Scientist: A tryptophan stands out at this site, followed in the chain by two glycines. The target is a DUF3108 domain-containing protein from a Planctomycetota bacterium, possibly just one domain of it, and the binder is an 85-residue helical minibinder.

Target: MPEQQDEDLWYQVYLMQEGKHVHAGHFHVVRTRDADGHRVLDQQIIFHGPGVDHEARSRMVLERRGGRYMPISVRYTEPKLEARMSFEQGRIHATGAAESHDGSSVPDDAMPTYGIATLANTIYNQPEATLNFDAMVDSTGAMCGHDAKLVAKGMTRKTPFPTLDPLWEVLWLSNEGTRVQAFYFDDEGTLEQADWGGTAARLVQTEEDARPAKSKPAKA

Starting binder: SKEKLKEAYEYVEKIKKNAEKAIESGDKDEKENASSEIHFYLRLLRSSVIKLILSLDPDDPELKRYKEEFEKVAKEQRELLKKLR

In silico complex, binder last:
């Protein structure tokens, strides 16, 4: 059975404000396995702009059961905030910024938002496929999207950034059917682009390409 | 901080205006983009409010006001989302 390969991927993050694309940050995804064979996602996102500041790291451990990823634990950090959660038998055990939710019940289909693209990856190339989930805030364990759905739409060139080849589109729809985010995969299942609503990401080759250029040249 | 929260609320008002334009135009792409923007900025706003509340004294009399202000805005934005379907 093919398992997804370990990856170390860099993305440019753009603000998509007032019809303009401004390179405002970067997103880094390291995908590995732990000693038990569980999927480990270590993700860092940084972007800054008007009304939008975000700097965070999420390390999530996922177990695959019956073709679906289930969260086991998450450690979420920002410069002045840390939260840890573990998932067991429909409850979370939480410390740090999430401690007010310690012992709370969670739906069996709950997924912290940093794990949702990994759910989308399980259906991306199966047009019409759907996957129900409840979205959860990584930093607190609070639910933020009740009865959400991922929907595989087939291939498209209608993407946030120009593309030579069409990409496989998966939509995250709210329970009311409105688009929340969209994910765009190549034929290998690599996330090429994401539309997060007010921001978008596109895959690049290196960390240097992902980071926004400083306003002043360093090598003049 | 309180300044970042104010800035976030101001930008949510811009998003509301963009959503209203999309509703009036009826354009599918504009409506889909407006929906994603509302969801995105509500998540950021919620996070900012939570961080502010966590930084305050648990007995601070303003805690209830910050929570109520967010819930009012969230309710308004959910009504817009219904019109953006």
């Amino acid at each position: 059975m093919p398992e997804q390969q370990d990856e170390d991927l860099w993305y440019q993050v753009y603000l998509m404000q007032e019809g303009k694309h401004v390179h405002a940050g970067h997103f880094h995804v390291v995908r590995t396995r732990d000693a038990d064979g569980h999927r480990v996602l270590d993700q860092q996102i940084i972007f800054h702009g008007p009304g939008v500041d975000h700097e965070a790291r999420s390390r999530m451990v996922l177990e695959r059961r019956g073709g679906r990823y289930m969260p086991i634990s998450v450690r979420y950090t920002e410069p002045k905030l840390e939260a840890r959660m573990s998932f067991e038998q429909g409850r979370i055990h939480a410390t740090g910024a999430a401690e007010s939710h310690d012992g709370s019940s969670v739906p069996d289909d709950a997924m912290p938002t940093y794990g949702i693209a990994t759910l989308a990856n399980t259906i991306y190339n199966q047009p019409e496929a759907t996957l129900n989930f409840d979205a959860m805030v990584d930093s607190t364990g609070a639910m933020c999207g009740h009865d959400a759905k991922l929907v595989a739409k087939g291939m498209t060139r209608k993407t946030p950034f120009p593309t030579l080849d069409p990409l496989w589109e998966v939509l995250w729809l709210s329970n009311e059917g409105t688009r929340v985010q969209a994910f765009y995969f190549d034929d290998e299942g690599t996330l090429e682009q994401a539309d997060w609503g007010g921001t978008a990401a596109r895959l690049v080759q290196t960390e240097e390409d992902a980071r926004p250029a400083k306003s002043k040249p360093a090598k003049a | 901080s309180k300044e970042k929260l104010k800035e976030a609320y101001e930008y949510v008002e811009k998003i509301k205006k963009n959503a209203e334009k999309a509703i009036e135009s009826g354009d599918k792409d504009e409506k889909e983009n407006a929906s994603s923007e509302i969801h995105f900025y509500l998540r950021l706003l919620r996070s900012s409010v939570i961080k502010l509340i966590l930084s305050l004294d648990p007995d601070d009399p303003e805690l209830k006001r910050y929570k109520e202000e967010f819930e009012k805005v969230a309710k308004e934005q959910r009504e817009l989302l219904k019109k953006l379907r």

Colleague: That is the target's Trp196. Bear in mind that every structure and binding effect here is computed rather than measured. Swaps are always in the binder, and each design is compared with the baseline, the best so far.

Scientist: What about E32Y+I50K? Glu32 forms a salt bridge and a backbone hydrogen bond with the target's Arg179, while Ile50 has no steady partner.

Colleague: The pair is predicted to diminish binding sharply, leaving no reliable placement on the target. Tyrosine gives up the charge pairing and lysine might disturb the binder's fold, but their effects can't be separated.

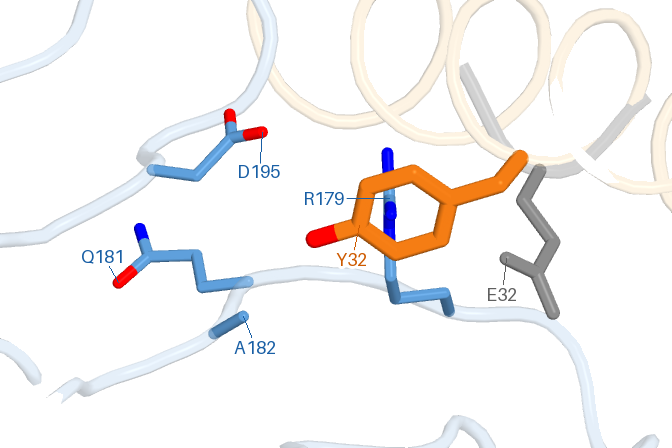
E32Y overlaid on the baseline pose near the target's Arg179 and Asp195, with the old side chain gray, the new one orange and target residues blue. Throughout, dashed lines are the polar contacts of just the one model drawn; a bond that most other predictions lack is treated as absent in the text.

Scientist: And F40A? Phe40 lies against the target's Phe47, Val52 and the stretch from Trp196 to Thr199.

Colleague: It underperforms badly in silico, with no dependable binding mode. Glycines leave backbone exposed for a flat ring to cover, and alanine is probably too small for that.

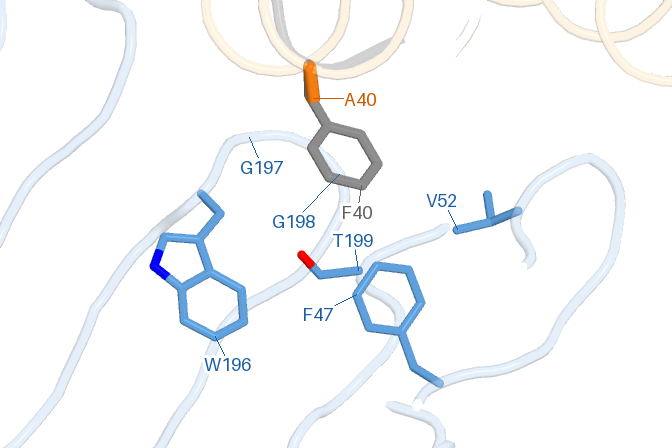
F40A overlaid on the baseline pose beside the target's Phe47 and Trp196 to Thr199.

Scientist: How does A8Y fare? Ala8, in the first helix, just grazes the target's Gly51.

Colleague: It is predicted to diminish binding greatly, and the complex becomes uncertain. There may be no room for a ring so near that target loop.

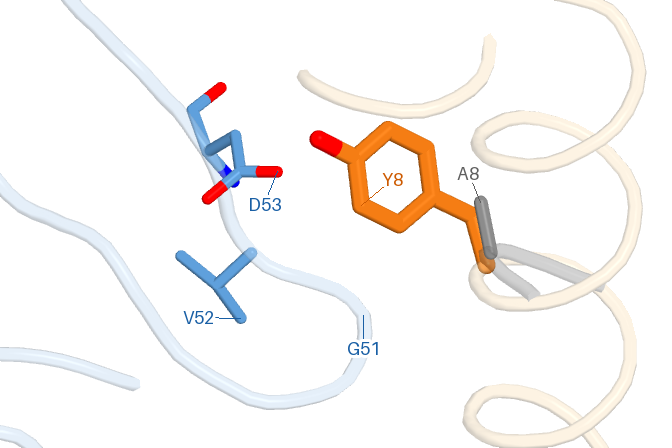
A8Y overlaid on the baseline pose by the target's Gly51, Val52 and Asp53.

Scientist: What of S36D? Ser36 hydrogen-bonds to the target's Arg179 and the backbone of Val180.

Colleague: Predicted binding is about unchanged, so the baseline stays. The binder shifts, putting Asp36 near the target's like-charged Asp195 and breaking salt bridges to Lys158 and Arg179. New contacts with the target's Glu18 and Gly51 may compensate.

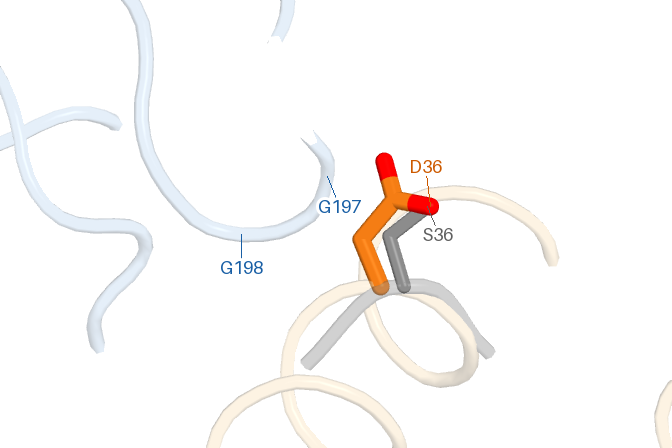
S36D near the target's Gly197 and Gly198, with the old binder overlaid on the new pose.

Scientist: Take K4Y+F40N. Lys4 pairs with the target's Asp53, and Phe40 covers the glycine stretch.

Colleague: This underperforms heavily in silico and finds no convincing position. Losing the ring could be enough, as with alanine, though the salt bridge goes too.

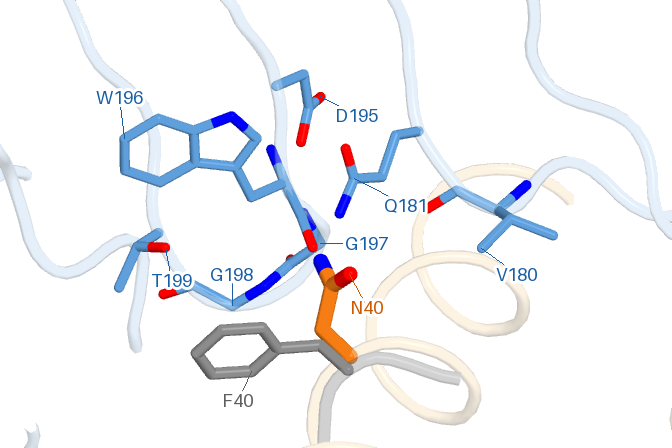
F40N overlaid on the baseline pose near the target's Trp196 to Thr199.

Scientist: And Y11P+S36Q+E37D+Y41E? Both tyrosines hydrogen-bond to the target's Gln17, and Tyr41 also meets Val52 and Gly198. Ser36 holds Arg179 and Val180, while Glu37 brushes Met16 and Gly197.

Colleague: Together they are predicted to diminish binding severely, with no trustworthy arrangement. Proline may distort the first helix and two aromatic contacts disappear, but no one swap can be blamed.

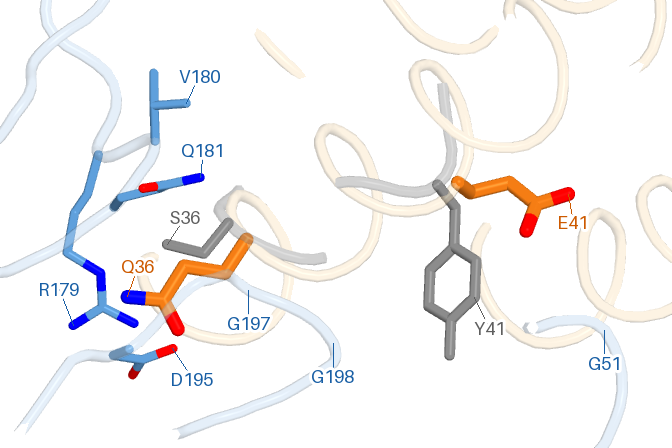
S36Q and Y41E overlaid on the baseline pose near the target's Gly51, Arg179 and Gly198.

Scientist: What does S35A do? Ser35 only skims the target's Thr178 and Arg179.

Colleague: It is predicted to boost binding and becomes the baseline. Ala35 settles against Thr178, although the binder's Glu32 loses its backbone bond to Arg179. Alanine favors helices and probably suits threonine's methyl group.

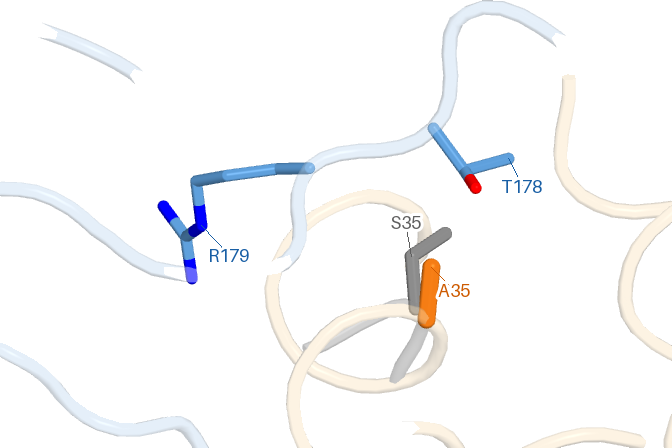
S35A beside the target's Thr178 and Arg179.

Scientist: Consider E7R+E32D+N33W+R43S. Glu7 rests on the target's Pro50 and Gly51, Glu32 and Asn33 engage Arg179, and Arg43 lightly touches Val180, Gln181 and Trp196.

Colleague: The set underperforms in silico. Arg7 and Ser43 have no lasting partners, Asp32 touches Arg179 without a salt bridge, and Trp33 leans on the target's Met16 instead. The new contacts apparently don't repay those losses.

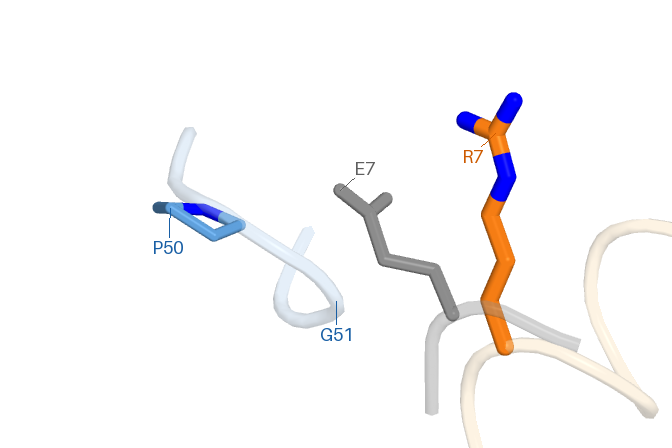
E7R near the target's Pro50 and Gly51.

Scientist: What about H39Y? His39 hydrogen-bonds to the target's Thr178 and sits against Val180.

Colleague: Here the swap is predicted to diminish binding steeply, and the docking is unreliable. The longer tyrosine probably can't reproduce histidine's hydrogen bond in that space.

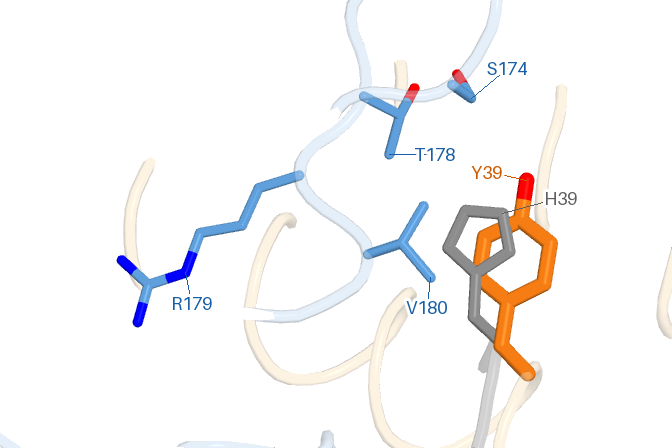
H39Y near the target's Ser174, Thr178 and Val180.

Scientist: And H39R+R43L, changing that histidine along with the arginine that skims the target's Trp196?

Colleague: In silico it underperforms by a wide margin. Neither new residue holds a contact, and the binder shifts, losing salt bridges to the target's Lys158 and Arg179. That fits a need for histidine's compact shape, though Leu43 may contribute.

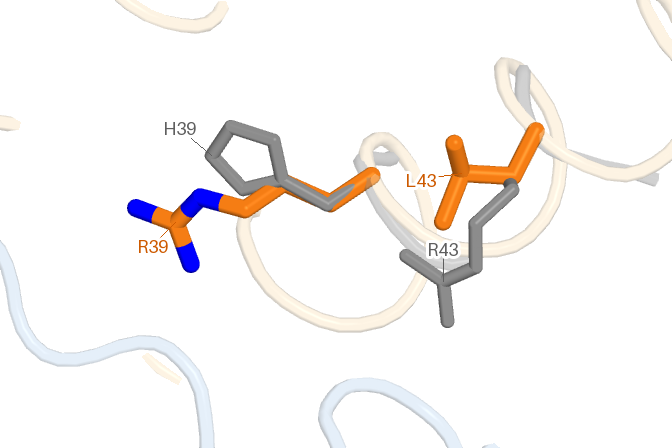
H39R and R43L with the old binder overlaid on the new pose and no target residue close enough to draw.

Scientist: How about F40R+L81Q? Phe40 spans the target's Phe47 and glycine stretch, and Leu81, in the third helix, rests on Thr178.

Colleague: They are predicted to diminish binding drastically, with no clear docking position. Both trade a hydrophobic contact for a polar group, which is likely costly to bury.

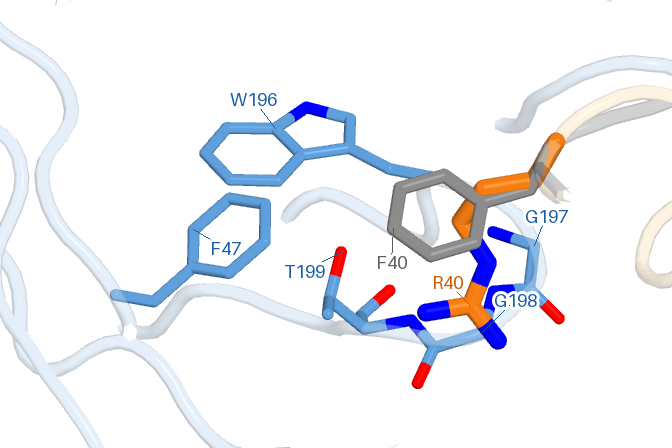
F40R overlaid on the baseline pose beside the target's Phe47 and Trp196 to Thr199.

Scientist: What does S36Q do alone? Ser36 still bonds to the target's backbone at Arg179 and Val180.

Colleague: It underperforms markedly in silico. Gln36 reaches the target's Asp195 and Gly197, but the binder shifts, and its Ala35 and His39 lose Thr178. The shorter aspartate was tolerated, so length may be the problem.

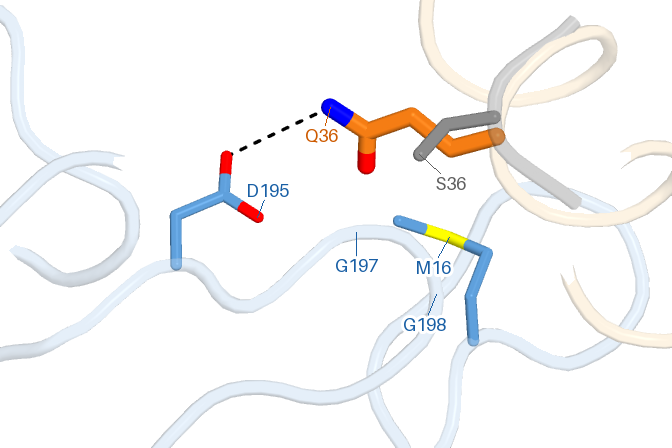
S36Q near the target's Asp195 and Gly197, with the old binder overlaid on the new pose.

Scientist: And E32D+S47P? Glu32 has its salt bridge to the target's Arg179, and Ser47 grazes Glu78.

Colleague: This pair outperforms the baseline in silico and replaces it. Asp32 keeps contact with Arg179 but no salt bridge, and Pro47 has no steady partner. The binder's Leu44 gains the target's His54, while its Tyr41 loses Gln17 and Val52, and its Phe40 loses Trp196. Proline might reshape the helix, but the contacts don't really explain the gain.

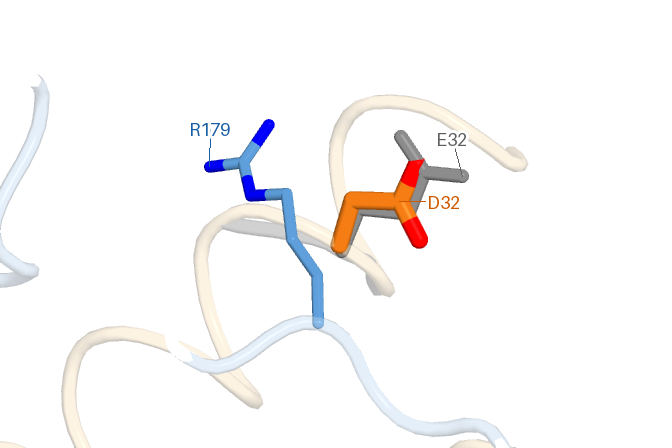
E32D beside the target's Arg179.

Scientist: What of E7I+N33K+E37A+E69K? Glu7 meets the target's Pro50, Asn33 hydrogen-bonds to Arg179, Glu37 brushes Met16 and the glycine pair, and Glu69 has no regular contact.

Colleague: The combination is predicted to boost binding, so it is carried forward. Ile7 covers Pro50 and Gly51, Lys33 and Ala37 touch only lightly, and Lys69 stays free. The binder's Leu45 and Ser48 gain the target's Pro50 and Val52, though the Asp53 salt bridge and Ala35's contact go. Better nonpolar coverage of that loop is plausible, but no swap is isolated.

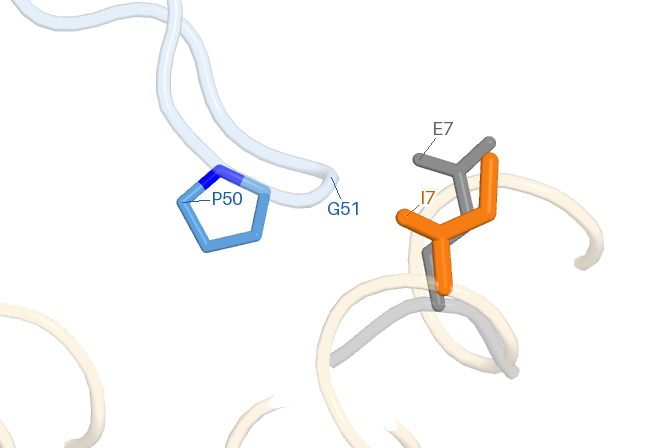
E7I beside the target's Pro50 and Gly51.

Scientist: Take A37S+H39V+F40N+L84H. Ala37 grazes the target's glycine pair and Phe40 covers it, His39 holds Thr178 and Val180, and Leu84 skims Thr178.

Colleague: The design underperforms severely in silico and has no credible placement. Removing both His39 and Phe40 is the likely cause, given the earlier single swaps.

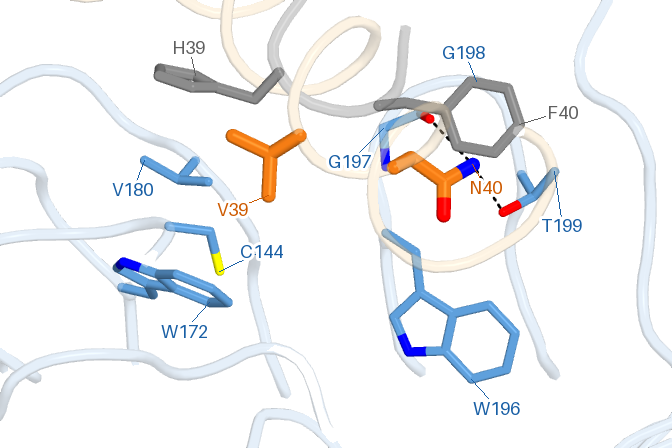
F40N and H39V near the target's Trp172, Val180 and Trp196 to Thr199.

Scientist: And Y11F+S36Q+L44F+K69E? Tyr11 touches the target's Leu15 and Pro50 and bonds to Met16's backbone. Ser36 holds Arg179 and Val180, Leu44 meets Phe47 and His54, and Lys69 is free.

Colleague: These are predicted to diminish binding considerably. Gln36 bonds to both Arg179 and Asp195, yet Phe11 loses its hold, Phe44 makes only glancing contact, and the binder's Leu81 leaves Thr178. Glu69 stays free. Extra hydrogen bonds apparently can't offset the lost packing.

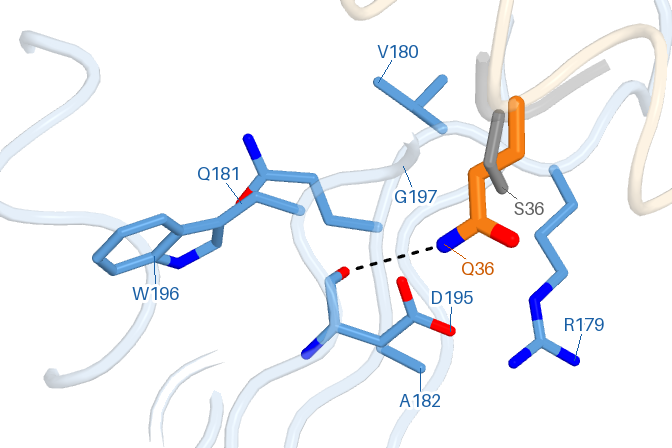
S36Q among the target's Arg179, Val180, Asp195 and Gly197.

Scientist: What about Y11F+K14D+F40Y+L84N? Tyr11 has those same partners, Lys14 grazes the target's Glu18, Phe40 covers Gly197 to Thr199, and Leu84 skims Thr178.

Colleague: It underperforms greatly in silico. Tyr40 and Asn84 keep the old contacts, but Phe11 retains only Pro50 and Asp14 has no partner. Tyr11's missing hydroxyl may matter, as may an acid near Glu18.

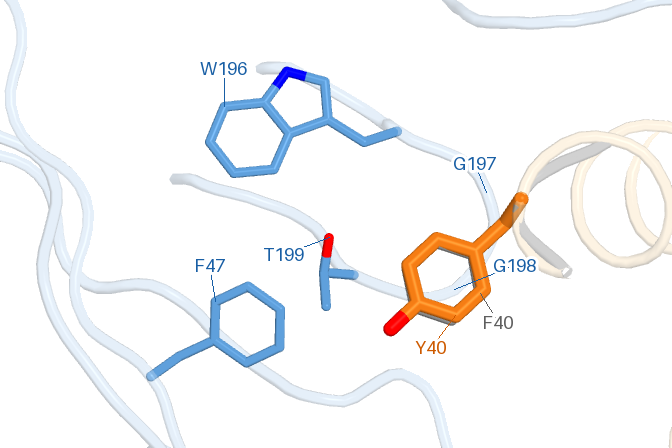
F40Y beside the target's Phe47 and Trp196 to Thr199.

Scientist: Which design comes out best overall?

Colleague: The one carrying E7I+E32D+N33K+S35A+E37A+S47P+E69K. It far outperforms the start in silico, and its interface is predicted with confidence.

Final binder: SKEKLKIAYEYVEKIKKNAEKAIESGDKDEKDKAASAIHFYLRLLRPSVIKLILSLDPDDPELKRYKEKFEKVAKEQRELLKKLR

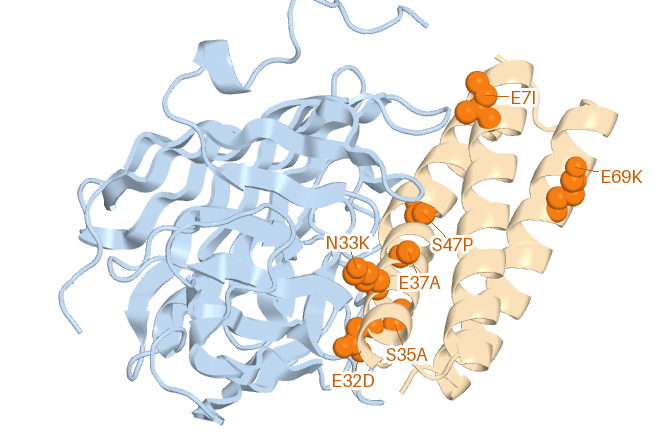
The final complex, with the target pale blue, the binder pale orange and side chains that differ from the start as orange spheres.

Scientist: So what does this target want from a binder?

Colleague: The predictions favor a second helix with Phe40 flat across the target's Gly197 to Thr199, His39 bonded to Thr178, and a short residue such as Ser36 against the backbone of Arg179 and Val180. Alanine is favored over serine at binder position 35.

With less certainty, they favor nonpolar Ile7 and Leu45 on the target's Pro50, Leu44 on Phe47 and His54, and Tyr11 bonded to Met16's backbone. The binder's Asp29 and Lys51 pair with the target's Lys158 and Glu78, though neither is tested by a swap.

They argue against bulk at binder position 8, glutamine at 36, replacing His39, and small or charged residues at 40.